The target is a winged helix DNA-binding domain protein from an unclassified Hydrogenophaga.

Target sequence: MSESRPGQSDEASELFLYRLARLQAVAVAPVGRLCHARYGVSRREWRLIVVLARHGPVLSSELADLAQLDRARTSRFVSALVDKKLISREVIPSDRRQARVSLTEAGRTLYGEFLPVVIELNRQLLLVLEPGEIAQLDGLVQRLAERAKANLEALDLPKKATSQKASRR

Starting minibinder: SEDEQFIRFTLAVFDEVFRRALRNPDGPHGFAPFMQDLEDALDAFYPAFDDALNNGQDLEEAFQQFRDDYFNQ

Predicted structure:
Amino acid sequence: MSESRPGQSDEASELFLYRLARLQAVAVAPVGRLCHARYGVSRREWRLIVVLARHGPVLSSELADLAQLDRARTSRFVSALVDKKLISREVIPSDRRQARVSLTEAGRTLYGEFLPVVIELNRQLLLVLEPGEIAQLDGLVQRLAERAKANLEALDLPKKATSQKASRR
Amino acid sequence: SEDEQFIRFTLAVFDEVFRRALRNPDGPHGFAPFMQDLEDALDAFYPAFDDALNNGQDLEEAFQQFRDDYFNQ
């Protein structure tokens, strides 16, 4: 309403994706705070723990992709988690640039203790909505996700015109 | 309250990262890296907030110092 002009461009701040990103920042803040306060881990380190709990041992490059992080950040978080003894890293003998990462027993314990807290925080967030509203929201989010995927698949990216003319450049 | 300050500061961090992206949209801290830059800033903010709280610091002053240290180089 009267707060439609934060920063320089009101048009960018009025975008649905901007408002959605802002909502996410506030909504996940309790997880970030508790994650640090109770376990001394960042929210992104928690994300890596969740990925490993779901997928089991993976290569560090695969972990980066699954967690949607660049490799440099992933490498730093993996090293921090190894130092905290929450994950283990086994260097691949034939290619010492690669490592397989997995949860330790302590990492699995952290996951089992904190996951219920995260689920409860999510439930508390949704209490402001009626059950019918939650169902409608779930459906709307799913439709938007499907549309975003379709839009991406339909995109005519510049690399077809410039750098990736043949198979790949 | 403490909780109200935490939420307000979280939103201030968001606004700082977004404002930085707006100033140079194609730069190294523009729109393409925005989500990663936000996560980086929040990962730095949460410990700074917790440290200030546990040390009994004035949270407004501590946040201003965090903002200056992290964004105004």

The structures and the effect of every swap are inferred from computer predictions, not measured.

The first variant, F18L, performs about as well in silico as the starting design, which remains the template. In binder helix 1, Phe18 rests against the target's Ala12 and Tyr18. Leucine keeps the tyrosine contact and trades Ala12 for Ser13, suggesting that an aromatic ring is not essential here.

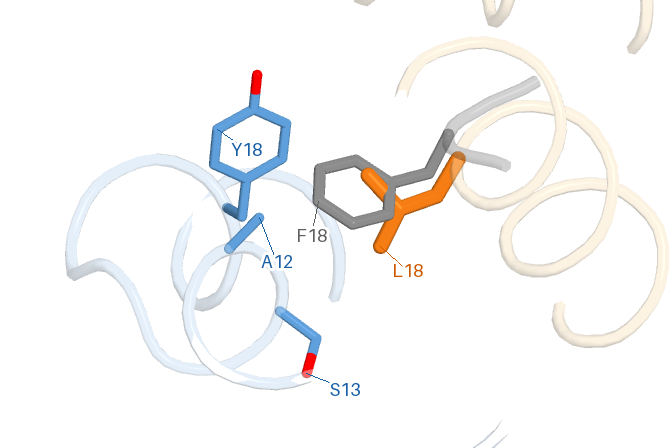
F18L beside target Ala12, Ser13 and Tyr18, with the old side chain gray, the new one orange and target residues blue. Throughout, dashed lines are the polar contacts of just the one model drawn; a bond that most other predictions lack is treated as absent in the text.

Q36F, in helix 2, underperforms the template and is dropped. Both side chains lie against the target's Arg73, but glutamine can accept hydrogen bonds and probably suits this charged neighbor better than a nonpolar ring does.

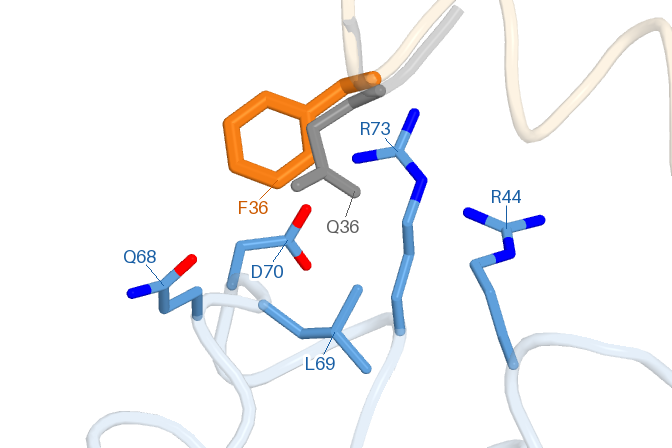
Q36F near target Arg44, Asp70 and Arg73.

With I7M, in helix 1, the design outperforms the template in silico and takes its place. Isoleucine touches the target's Val26, while methionine reaches Ala29 as well. The longer, more flexible side chain seems to cover this hydrophobic patch more fully.

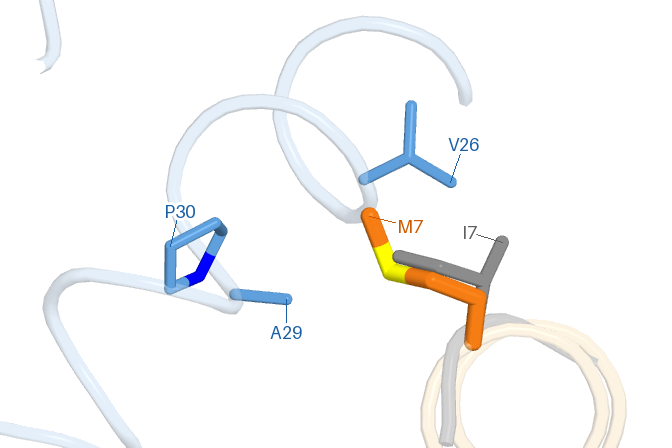
I7M with target Val26, Ala29 and Pro30.

The next variant combines T10V, F14Y and D50V, and it outperforms the template. In helix 1, Thr10 only grazes the target's Ala25 and Ala29, whereas valine, with a methyl in place of the hydroxyl, settles against both and against Val26. Binder Tyr14 keeps the ring's contacts with target Ala21 and Arg22 and adds a hydrogen bond to the backbone of target Tyr18. In helix 2, Val50 retains the contact with target His36 and extends to Ala37.

Elsewhere, binder Phe31 and Phe34 meet target Tyr18, while binder Met7 loses Val26. Better nonpolar packing and the new hydrogen bond may both help, but no swap can be credited alone. All three are carried forward.

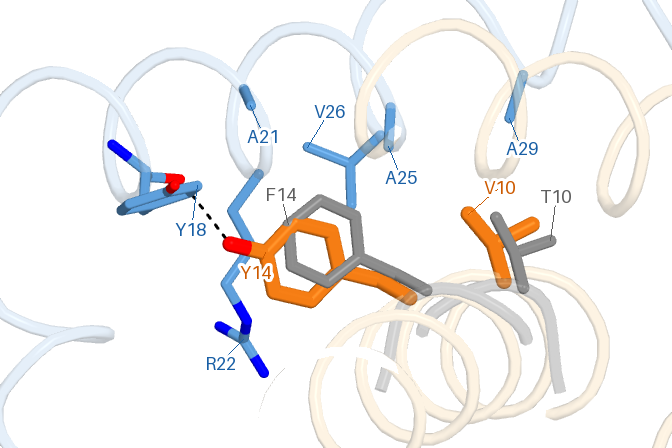
F14Y and T10V along target Tyr18, Ala21, Arg22, Ala25, Val26 and Ala29.

F6G underperforms by a wide margin in silico. The Phe6 ring in helix 1 lies across the target's Ala29 and Arg33, and glycine has no side chain to replace it. Binder Val10 also loses target Val26 and Ala29. The ring probably anchors this end of the helix, which glycine may loosen further, and the template keeps it.

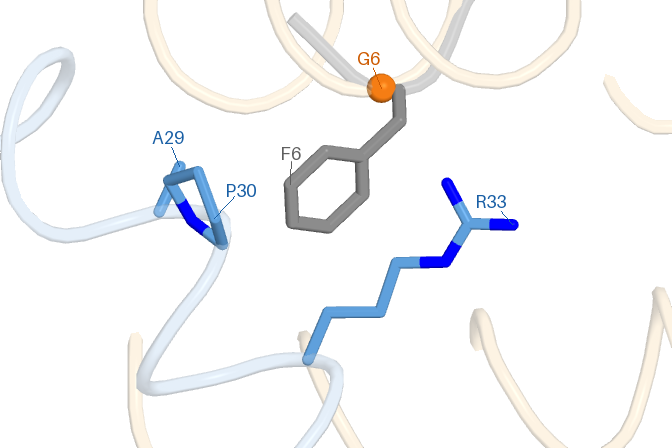
F6G opposite target Ala29, Pro30 and Arg33.

L22H leaves the prediction essentially unchanged and is not adopted. Leu22, in helix 1, merely brushes the target's Ser9, and histidine finds no lasting partner, so the position appears peripheral.

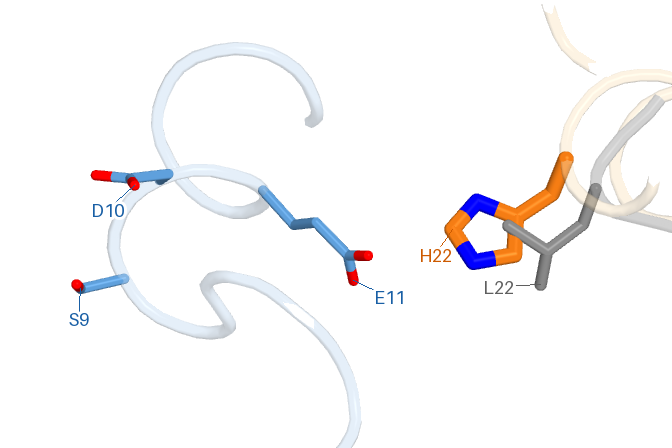
L22H near target Ser9, Asp10 and Glu11.

Together, V10T, Y14L, M35D and V50D greatly underperform the template. Binder Thr10 holds only target Ala25, Leu14 cannot make the hydrogen bond to the Tyr18 backbone, and Asp50 gives up target Ala37. In helix 2, Met35 sits against target Ala21, a contact that aspartate loses, and binder Phe31 and Phe34 part from Tyr18. Polar groups facing a nonpolar surface are a plausible cause, though the blame cannot be divided among the swaps.

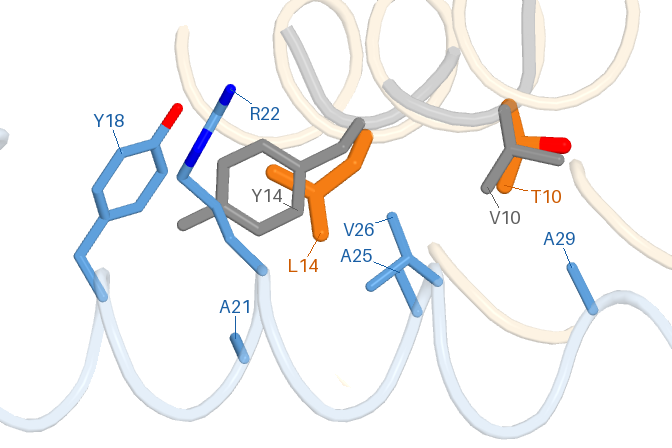
Y14L and V10T with target Tyr18, Ala21, Arg22, Ala25, Val26 and Ala29.

A variant carrying E2D, M7Y and R67L underperforms severely in silico, and it cannot be placed on the target with any certainty. In the template, Glu2 skims target Arg33, Met7 fits against target Ala29 and Pro30, and Arg67 in helix 3 makes no stable contact. Tyrosine may be too bulky for the methionine's site, but without a reliable structure this is a guess.

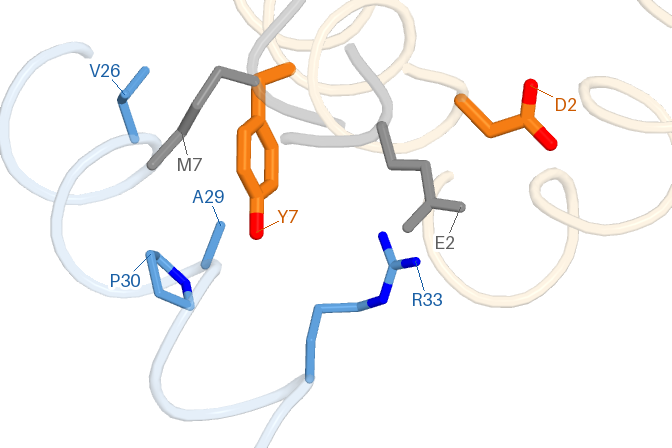
M7Y and E2D beside target Val26, Ala29, Pro30 and Arg33.

The swaps L11I, L38F and F49M also underperform by a large margin. Binder Leu11 spans target Arg22 and Val26, while isoleucine, which branches closer to the backbone, reaches only Val26. In helix 2, Met49 loses the contact that phenylalanine makes with target Arg33. Binder Phe38 now meets target Ala25 as binder Leu42 leaves it, so the larger ring may displace existing packing.

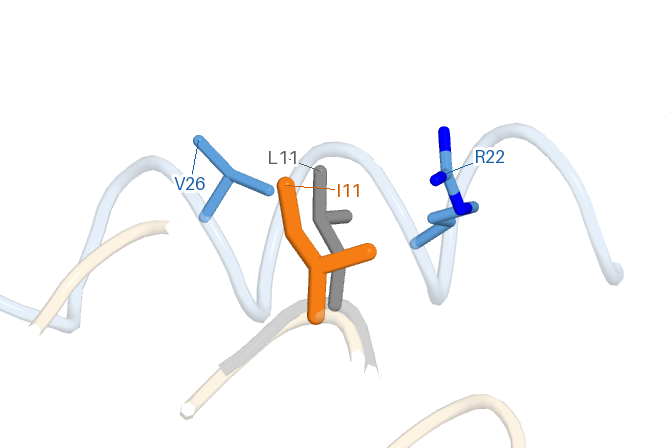
L11I facing target Arg22 and Val26.

Combining F6L, F31R and D43S gives a variant that heavily underperforms the template and has no dependable predicted placement. It shrinks the side chain covering target Ala29 and Arg33, puts a charge where binder Phe31 meets target Tyr18, and removes the carboxylate that pairs binder Asp43 with target Arg44. Any of these could be costly.

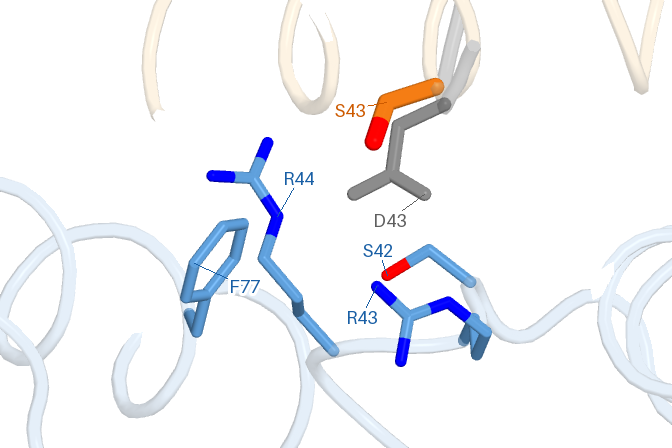
D43S near target Ser42, Arg43, Arg44 and Phe77, with the variant overlaid on the template's pose.

Y14L, M35F and V50D jointly underperform in silico. The hydrogen bond to the target's Tyr18 backbone and the contact with its Ala37 are lost again, and a hydrogen bond from binder Asp50 to target His36 evidently does not compensate. The setback is smaller than in the earlier variant containing Y14L and V50D, perhaps because binder Val10 remains and Phe35, unlike aspartate, still touches target Ala21.

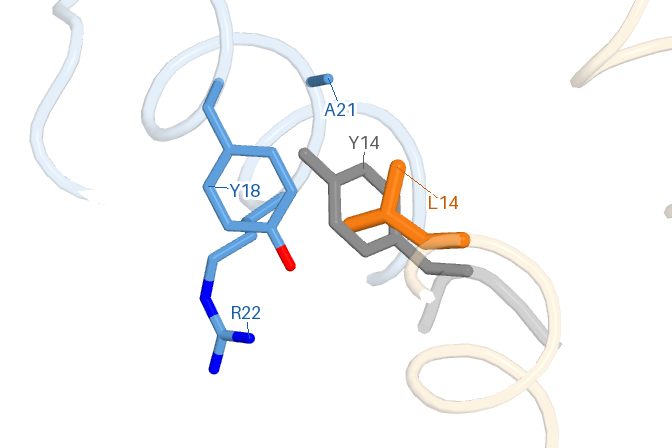
Y14L against target Tyr18, Ala21 and Arg22.

The variant with L11V, D40F, D43E and D51A underperforms, leaving the template in place. The shorter Val11 scarcely reaches target Arg22 and Val26. Binder Phe40 leans on target Arg73 but forfeits aspartate's salt bridges to Arg44 and Arg73. Binder Glu43 keeps its charge yet pairs with the target's Arg43 instead of Arg44, and Ala51 gives up only a glancing touch on target His36. Lost charge pairing and thinner packing are both likely contributors.

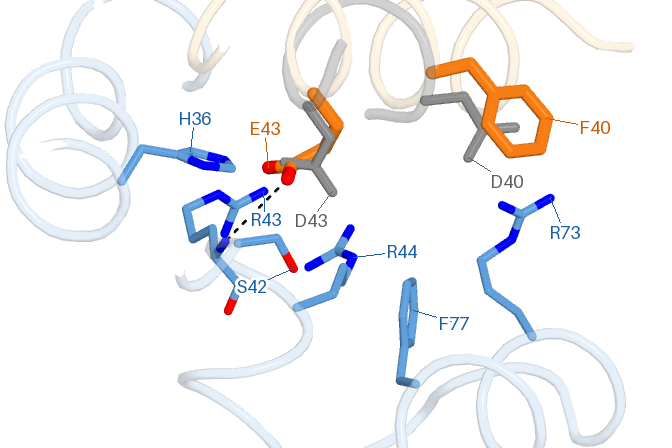
D43E and D40F among target Ser42, Arg43, Arg44 and Arg73.

On its own, D43K drastically underperforms in silico, with no trustworthy model of the complex. Binder Asp43 lies against target Ser42 and forms a salt bridge with Arg44. Lysine reverses the charge beside a cluster of target arginines, so repulsion is the natural inference, and the aspartate stays.

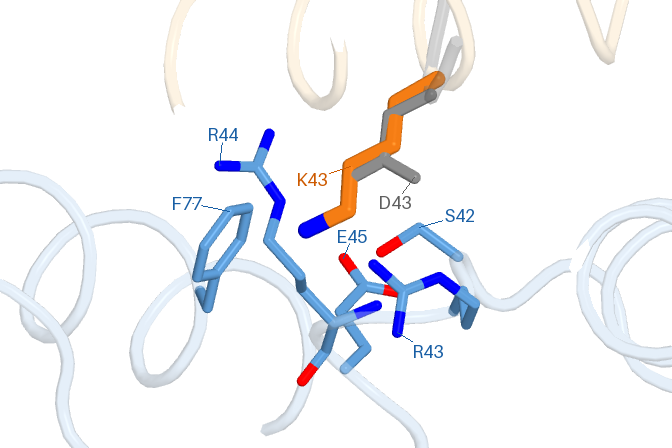
D43K near target Ser42, Arg43, Arg44 and Glu45, with the variant overlaid on the template's pose.

F9Q, P28L, Y46T and E60D together outperform the template, and all are carried forward. Of these binder positions, only 46 is in steady contact with the target; 9 in helix 1, 28 in a loop and 60 in helix 3 are not, before or after. Tyr46 covers target Ala29, Gly32 and Arg33, whereas threonine keeps only Arg33. Meanwhile, binder Phe31 gains target Leu17 and Ala21. A smaller residue might let helix 2 settle differently, but the contacts do not clearly explain the gain.

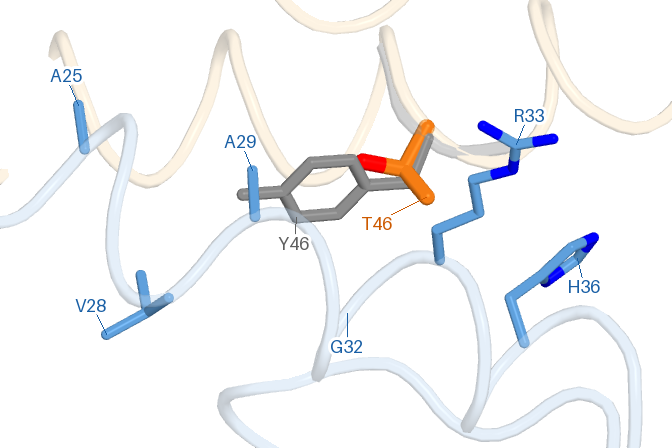
Y46T beside target Ala29, Gly32, Arg33 and His36.

E2D alone performs on a par with the new template and is not kept. Either acid makes only marginal contact with target Arg33. This suggests that M7Y, R67L or both drove the earlier loss involving E2D, although the template has since changed.

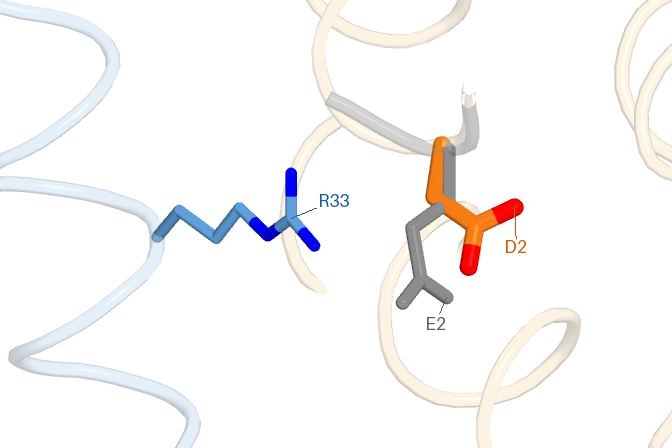
E2D next to target Arg33.

The best design overall carries I7M, F9Q, T10V, F14Y, P28L, Y46T, D50V and E60D. It far outperforms the starting design in silico, and its interface is predicted with confidence.

Final sequence: SEDEQFMRQVLAVYDEVFRRALRNPDGLHGFAPFMQDLEDALDAFTPAFVDALNNGQDLDEAFQQFRDDYFNQ

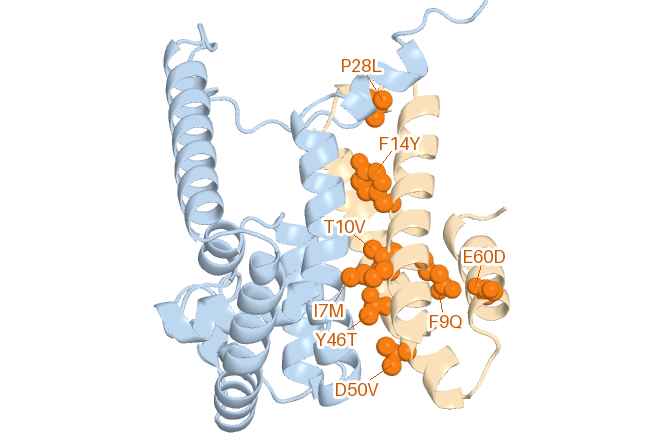
The final complex, with the target pale blue, the binder pale orange and side chains that differ from the start as orange spheres.

Against this target, the predictions favor a binder that covers the helical surface from Leu17 to Ala37 with mostly nonpolar side chains. On binder helix 1, that means a ring at position 6, a flexible methionine at 7, valine at 10, leucine at 11 and a tyrosine at 14 that can hydrogen bond to the target backbone. On helix 2, Phe31, Phe34, Met35, Leu42, Phe49 and Val50 extend the packing, and a small threonine suffices at 46. Among these residues, single swaps support only Phe6 and Met7; the rest are inferred from combined swaps or modelled contacts.

The predictions also favor acidic or polar partners for the target's arginines: binder Asp3 for Arg33, Glu39 for Arg43 and Arg47, Asp40 and Asp43 for Arg44, and Asp40 and Gln36 for Arg73. They disfavor a positive charge at binder position 43, glycine at 6 and phenylalanine at 36, and, less certainly, a shorter side chain at 11 or charged residues facing the target's Tyr18 and Ala21.